Q: What is the target, and where is its site?

A: It is a bacterial toxin of the BrnT family. The site spans a helix near the C-terminus, the tail after it, and neighbouring strands and loops. All structures and binding effects here are computed predictions, not laboratory measurements.

Q: The target sequence is: MCFLRRCQSPQWDESFDPAEDLSNQGKHGVSLALAVELDWEAARVWVDERIEYGEARMIALAPKTGILYYVAFVDRSRARRIISLRHANRREVKHYVQRF

The starting binder, a nanobody numbered sequentially along its chain, is: QVQLQESGGGLVQPGGSLRLSCAASGDISKFILMGWYRQSPGKQRELVATIFSGGNTYHVYSVKGRFTISRENAKNAWYLQMNSLKPEDTGVYYCHALGSRLRDSWGQGTQVTVSS

Here is the predicted structure of the unmutated complex.
Amino acid sequence: MCFLRRCQSPQWDESFDPAEDLSNQGKHGVSLALAVELDWEAARVWVDERIEYGEARMIALAPKTGILYYVAFVDRSRARRIISLRHANRREVKHYVQRF
Amino acid sequence: QVQLQESGGGLVQPGGSLRLSCAASGDISKFILMGWYRQSPGKQRELVATIFSGGNTYHVYSVKGRFTISRENAKNAWYLQMNSLKPEDTGVYYCHALGSRLRDSWGQGTQVTVSS
């Protein structure tokens, strides 16, 4: 009974650095806080082979209300640190729809 | 499992126009995106155009300005208006939809032939 609604929780605790968020808003016009609204179930995710803090940086293409976003992030345990977020460009939209 | 069916293909002269239609058996407002692909003989199927559920569109450069994807949620359908057709646009056109959990649905294809 209870598990149907109250047991539903976010897969990850999302966070971001406020200075990086200000920079992202300046560069892309989008707050990193938008990441909580992305449809991660529909995301296409891969590893960006750049090393950051000794951890693999991840890239996702994920939609929100029918708009596709590019997001860079790092996962640690149950925490997801959002590094950058922007609208997907034309090549990234093509990648998402072609199912490589 | 949603079924898709294309219509509107045919033979047309260069410079002519066609309008393709894709009819879906279910509610298209639940798709992440809908689109059109095409396949010429001896080539791989290639993306032509996509419309996201939020209304944003993407057209490959070879058709940008000539083709326009659109949709009608009330009719569970989307369309490809093809203007200024060229012989290289010849091929089988497939409608495509991406649903939840990244599930694809494909139509059976409709032939478009652009020839004198």

Binder Ile32 in CDR1 rests on target Pro63, and Leu102 in CDR3 on target Ala42. Give me a call on Ile32Tyr with Leu102Asn: keep, cut, or indifferent?

A: Keep; predicted binding improves. Tyr32 hydrogen-bonds to target Asp39 and lies against Pro63 and Thr65, while Asn102 retains target Ala42 and hydrogen-bonds to Arg99. Elsewhere the binder gains contact with target Phe100 but loses some other packing and a hydrogen bond to target Arg90. Either new polar group may help. This variant becomes the template, the best design so far, on which further edits are made.

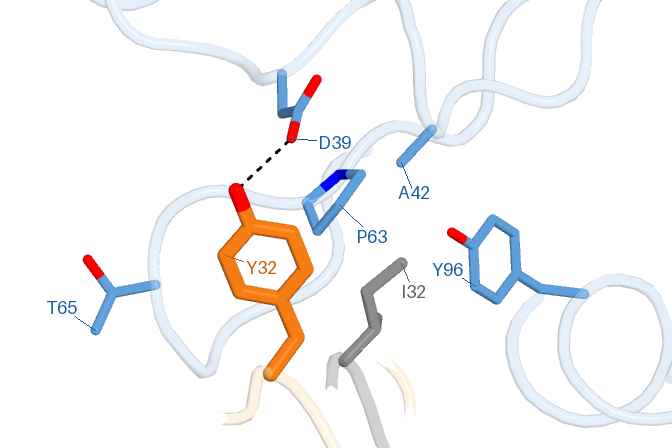
Ile32Tyr, with the old side chain gray, the new one orange, and target residues including Asp39, Pro63 and Thr65 blue. Each close-up shows one of several predicted models, with close polar atoms joined by dashes; the text goes by what most predictions agree on, which may be fewer bonds.

Q: Binder Phe52 in CDR2 covers target Gly66 and Val93. Does Phe52Lys favour or disfavour binding?

A: It strongly disfavours predicted binding, and no reliable pose emerges. A charged amine probably suits this nonpolar patch poorly.

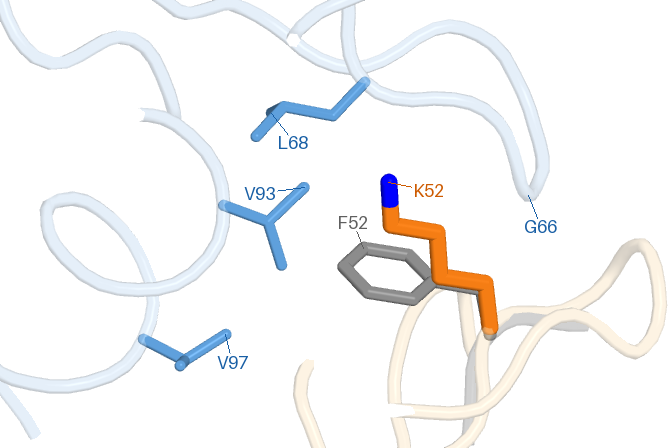
Phe52Lys, overlaid on the template's pose, near target Gly66, Leu68, Val93 and Val97.

Q: In CDR3, Ser100 grazes target Asp39, and Asn102 contacts target Ala42 and Arg99. Which way does affinity move with Ser100Trp and Asn102Ser?

A: Downward, by prediction. Trp100 still only grazes Asp39, Ser102 exchanges the old contacts for a hydrogen bond to target Glu41's backbone, and binder Tyr32 leaves target Thr65. The added bulk seems to buy nothing to offset those losses.

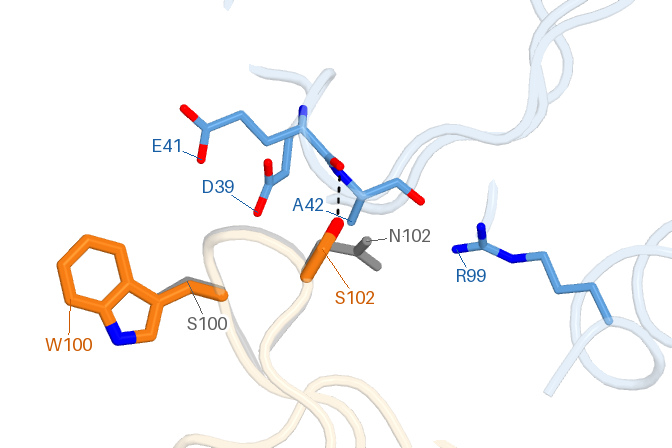
Ser100Trp and Asn102Ser near target Asp39, Glu41, Ala42 and Arg99.

Q: Ser53 in CDR2 hydrogen-bonds to target Gly66's backbone, and the backbone of Arg101 in CDR3 to target Asp39. Keep or cut Ser53Thr with Arg101His?

A: Keep; modelled binding improves, and both join the template. Thr53 only brushes Gly66, His101 hydrogen-bonds to target Glu41, and binder Phe52 regains contact with target Leu68. These gains may outweigh the lost bonds, though neither edit can be credited alone.

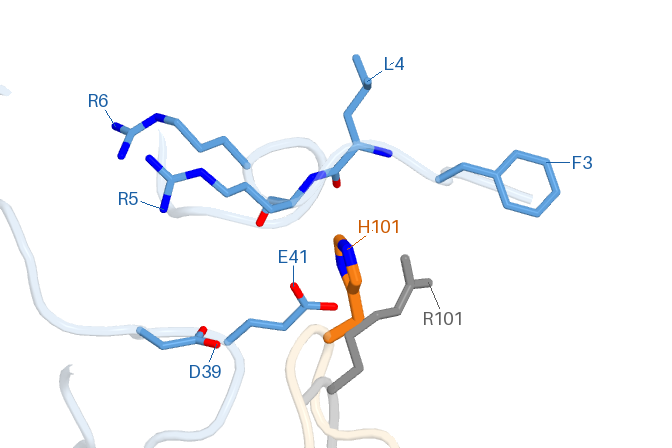
Arg101His near target Arg5, Arg6, Asp39 and Glu41.

Q: Thr50 in CDR2 touches target Val97, and Leu98 in CDR3 meets target Tyr96 and Phe100. Comment on whether Thr50Ile with Leu98Ala favours binding.

A: The pair heavily disfavours predicted binding, leaving the binder's placement uncertain. Alanine may leave a gap beside the aromatic rings, or isoleucine may crowd Val97.

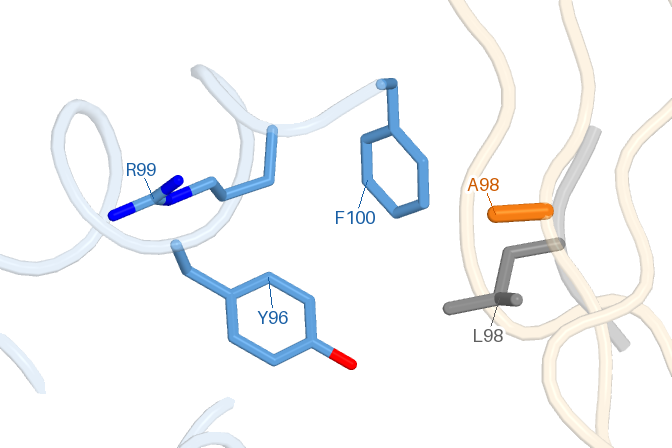
Leu98Ala near target Tyr96, Arg99 and Phe100.

Q: Binder Phe52 now covers target Gly66, Leu68, Val93 and Val97, while His101 bonds to target Glu41. Where does affinity go with Phe52His and His101Trp?

A: Sharply downward in the prediction, with no dependable pose. As with lysine, greater polarity at 52 could be responsible, but so could tryptophan's bulk at 101.

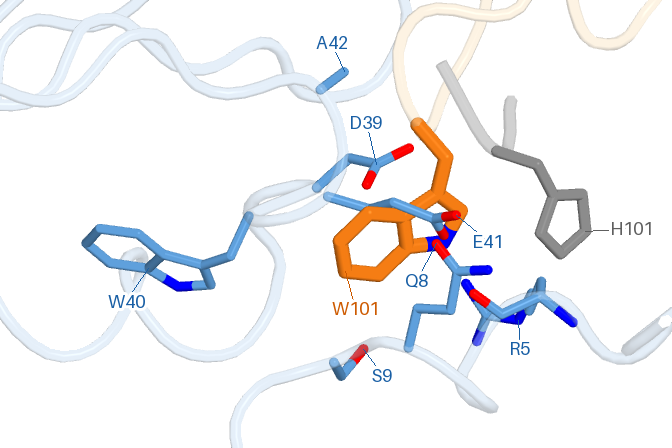
His101Trp, overlaid on the template's pose, near target Asp39, Trp40 and Glu41.

Q: Binder Tyr32 lies against target Asp39 and Pro63, hydrogen-bonding to the former. What is your call on Tyr32Phe?

A: Cut; computed binding worsens. The ring still touches both residues, but the hydrogen bond is gone. Since only the hydroxyl is removed, its bond to the carboxylate probably matters.

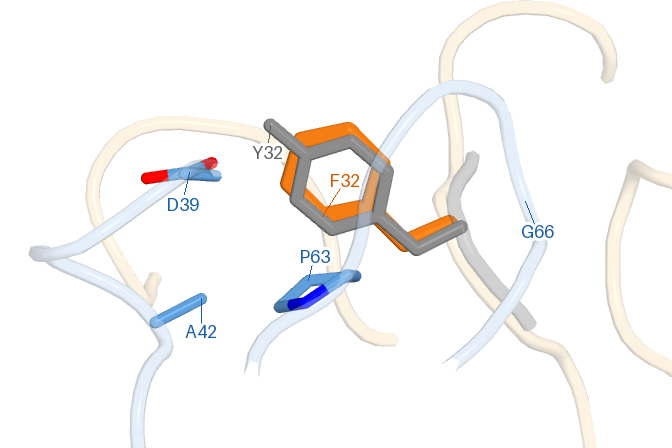
Tyr32Phe near target Asp39, Ala42, Pro63 and Gly66.

Q: Tyr58 in CDR2 lies along target Arg90, Val93 and Lys94, and His96 in CDR3 touches target Phe100. Do Tyr58Glu and His96Trp favour or disfavour binding?

A: Together they greatly disfavour modelled binding, and the pose is unresolved. Glutamate complements the nearby positive charges but probably cannot replace a broad ring against the helix. Tryptophan might also crowd Phe100.

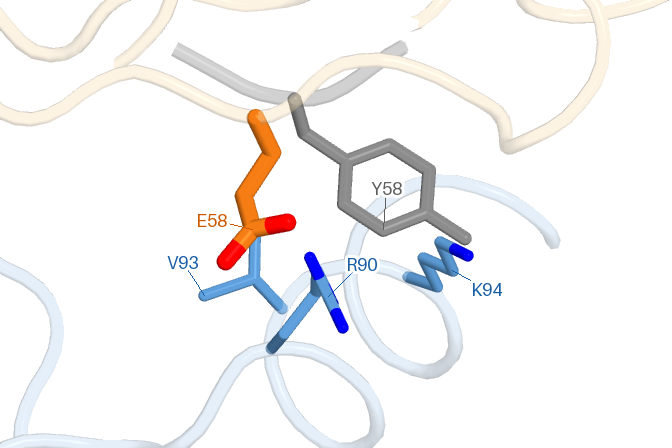
Tyr58Glu near target Arg90, Val93 and Lys94.

Q: Binder Asn102 touches target Glu41 and Ala42 and hydrogen-bonds to Arg99. Which direction does affinity move with Asn102Arg?

A: Upward in the prediction, so Arg102 enters the template. It lies against Glu41 and bonds to that residue's backbone. Binder Gln44 now bonds to target Arg99, Leu47 reaches target Gln98, and Leu33 gains target Phe100 as binder Tyr37 loses it. A positive charge plausibly suits this acidic loop, although no salt bridge appears.

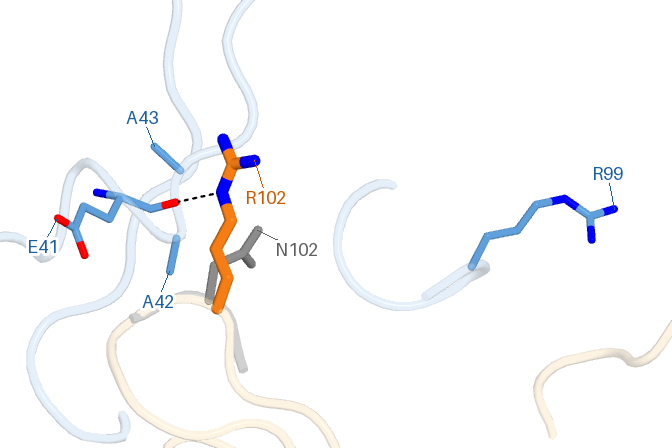
Asn102Arg near target Glu41, Ala42, Ala43 and Arg99.

Q: Asp104 in CDR3 scarcely reaches target Phe100. Is Asp104Gln a keep, a cut, or indifferent?

A: Keep; predicted binding improves, and the template takes it. Gln104 settles against Phe100, probably because a longer, neutral side chain is a better neighbour for an aromatic ring.

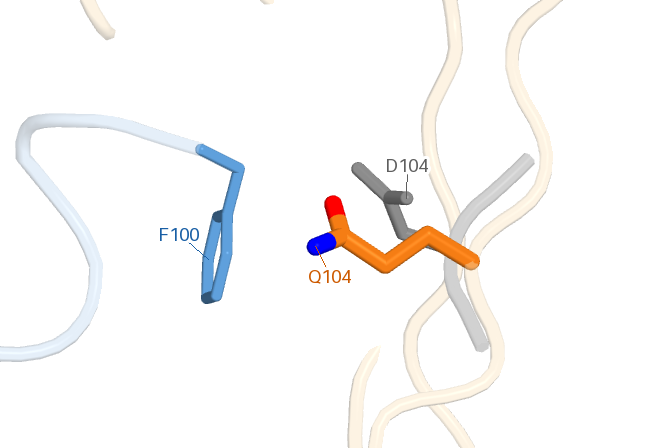
Asp104Gln beside target Phe100.

Q: Binder Tyr58 contacts target Arg90, Val93 and Lys94, and Arg102 rests on target Glu41 and Ala42. Comment on Tyr58Asn with Arg102Leu: favourable or not?

A: Very unfavourable by prediction, with no trustworthy pose. The starting design has a defined interface with Leu102, so suspicion falls on the lost ring, but this pair cannot settle it.

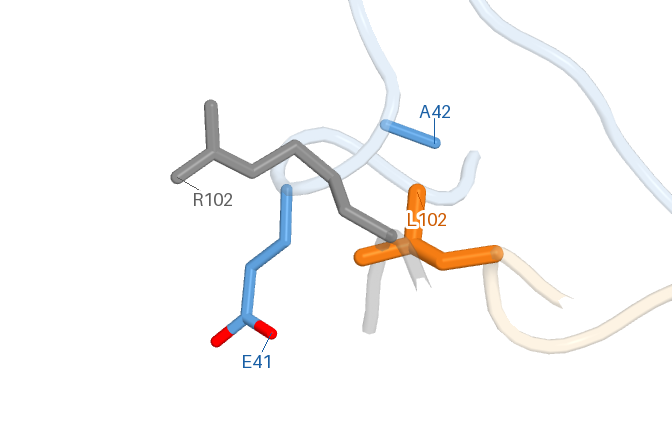
Arg102Leu near target Glu41 and Ala42.

Q: Against those same three helix residues, which way does Tyr58His alone move affinity?

A: Far downward in the model, again without a reliable placement. Even a smaller, more polar ring does not substitute, suggesting that the helix needs tyrosine's broad surface.

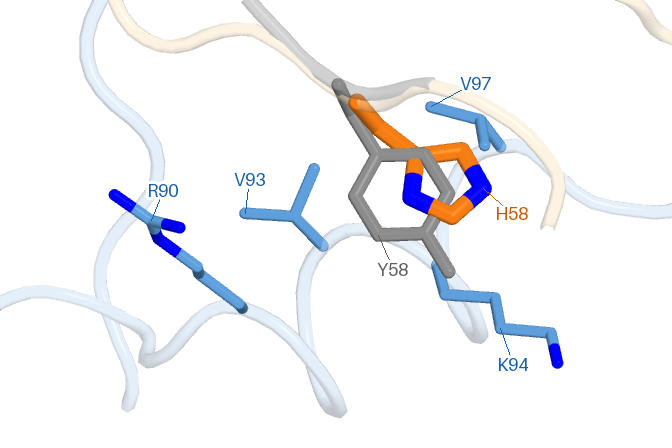
Tyr58His near target Arg90, Val93, Lys94 and Val97.

Q: Gly99 in CDR3 has no consistent target contact. Give me a call on Gly99Leu.

A: Cut; expected binding worsens greatly. Leu99 finds no lasting contact either. Binder His101 gains packing against target Glu41 but loses the backbone bond it makes to target Asp39 in the template, and binder Arg102 slips off Glu41 and Ala42. Glycine probably permits a loop shape that positions its neighbours.

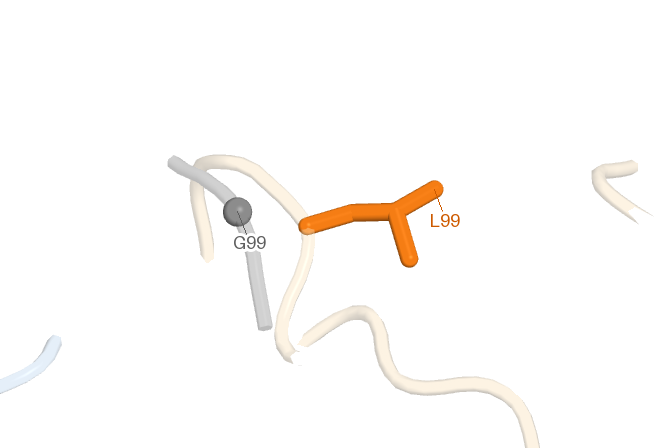
Gly99Leu, with no target residue near enough to draw.

Q: Binder Tyr32 bonds to target Asp39 and touches Pro63 and Thr65, while binder Arg102 sits against target Glu41 and Ala42. Do Tyr32Lys and Arg102Ser favour or disfavour binding?

A: They strongly disfavour predicted binding, and the binder has no clear placement. Losing the ring and hydroxyl at 32 and the long side chain at 102 may loosen both holds on the acidic loop, but the two effects cannot be separated.

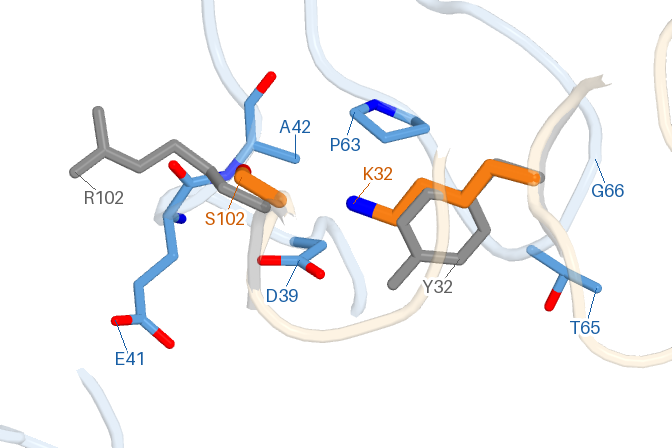
Tyr32Lys and Arg102Ser, overlaid on the template's pose, near target Asp39, Glu41, Ala42 and Pro63.

Q: Gly54 in CDR2 shares a backbone-to-backbone hydrogen bond with target Gly66. Which direction does affinity move with Gly54His?

A: Downward, as modelled. His54 touches target Gly66 and Ile67, but the bond disappears. Binder Leu33 also loses target Phe100, and Phe52 loses target Leu68. The side chain likely obstructs the close approach of the backbones.

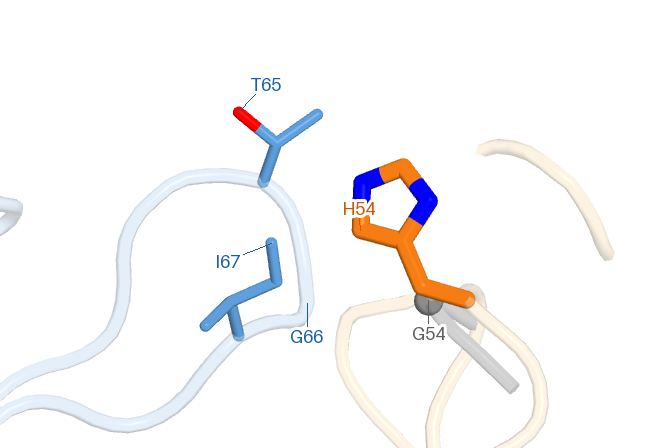
Gly54His near target Thr65, Gly66 and Ile67.

Q: Binder Thr53 brushes target Gly66, and binder His96 rests against target Phe100. Thr53Gln with His96Met: keep, cut, or indifferent?

A: Cut; computed binding worsens greatly, and the pose is uncertain. Methionine may fit Phe100 less well than histidine does, or glutamine may crowd the loop around Gly66.

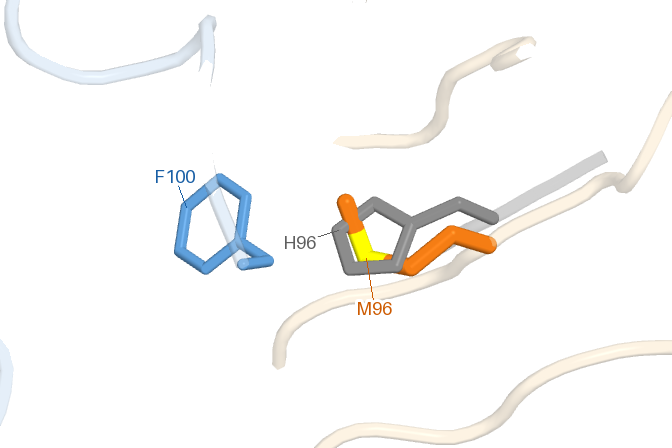
His96Met beside target Phe100.

Q: Which design is best overall?

A: The template carrying Ile32Tyr, Ser53Thr, Arg101His, Leu102Arg and Asp104Gln relative to the start. Its predicted binding is far better than the starting design's, and its interface is modelled with confidence.

Its sequence is: QVQLQESGGGLVQPGGSLRLSCAASGDISKFYLMGWYRQSPGKQRELVATIFTGGNTYHVYSVKGRFTISRENAKNAWYLQMNSLKPEDTGVYYCHALGSHRRQSWGQGTQVTVSS

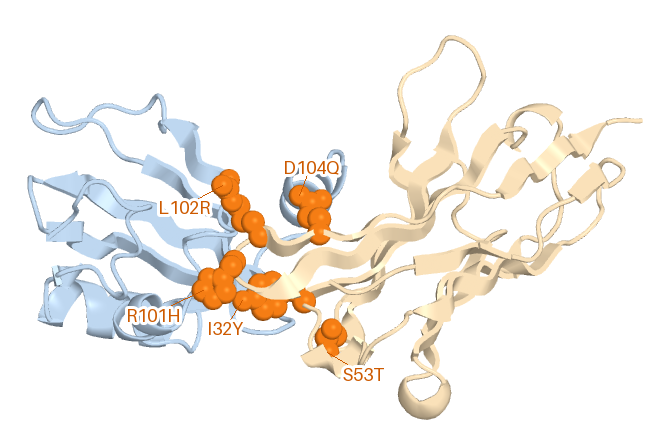
The whole final complex, with the target pale blue, the binder pale orange, and side chains that differ from the start as orange spheres.

Q: What does this target want from a binder?

A: The predictions favour broad aromatic rings against its helix: binder Tyr58 along target Arg90, Val93 and Lys94, and binder Phe52 over the adjoining nonpolar patch. At the acidic loop they favour binder Tyr32, with its hydroxyl bonded to target Asp39, and Arg102 beside target Glu41. Binder His101 also bonds there, though its gain comes paired with Thr53. Around target Phe100 they favour a neutral Gln104 and keeping binder His96 and Leu98, although those two are only edited alongside other positions.

They argue against smaller or charged side chains at binder positions 52 and 58, removing the hydroxyl at 32, and putting bulky residues in place of Gly54 or Gly99.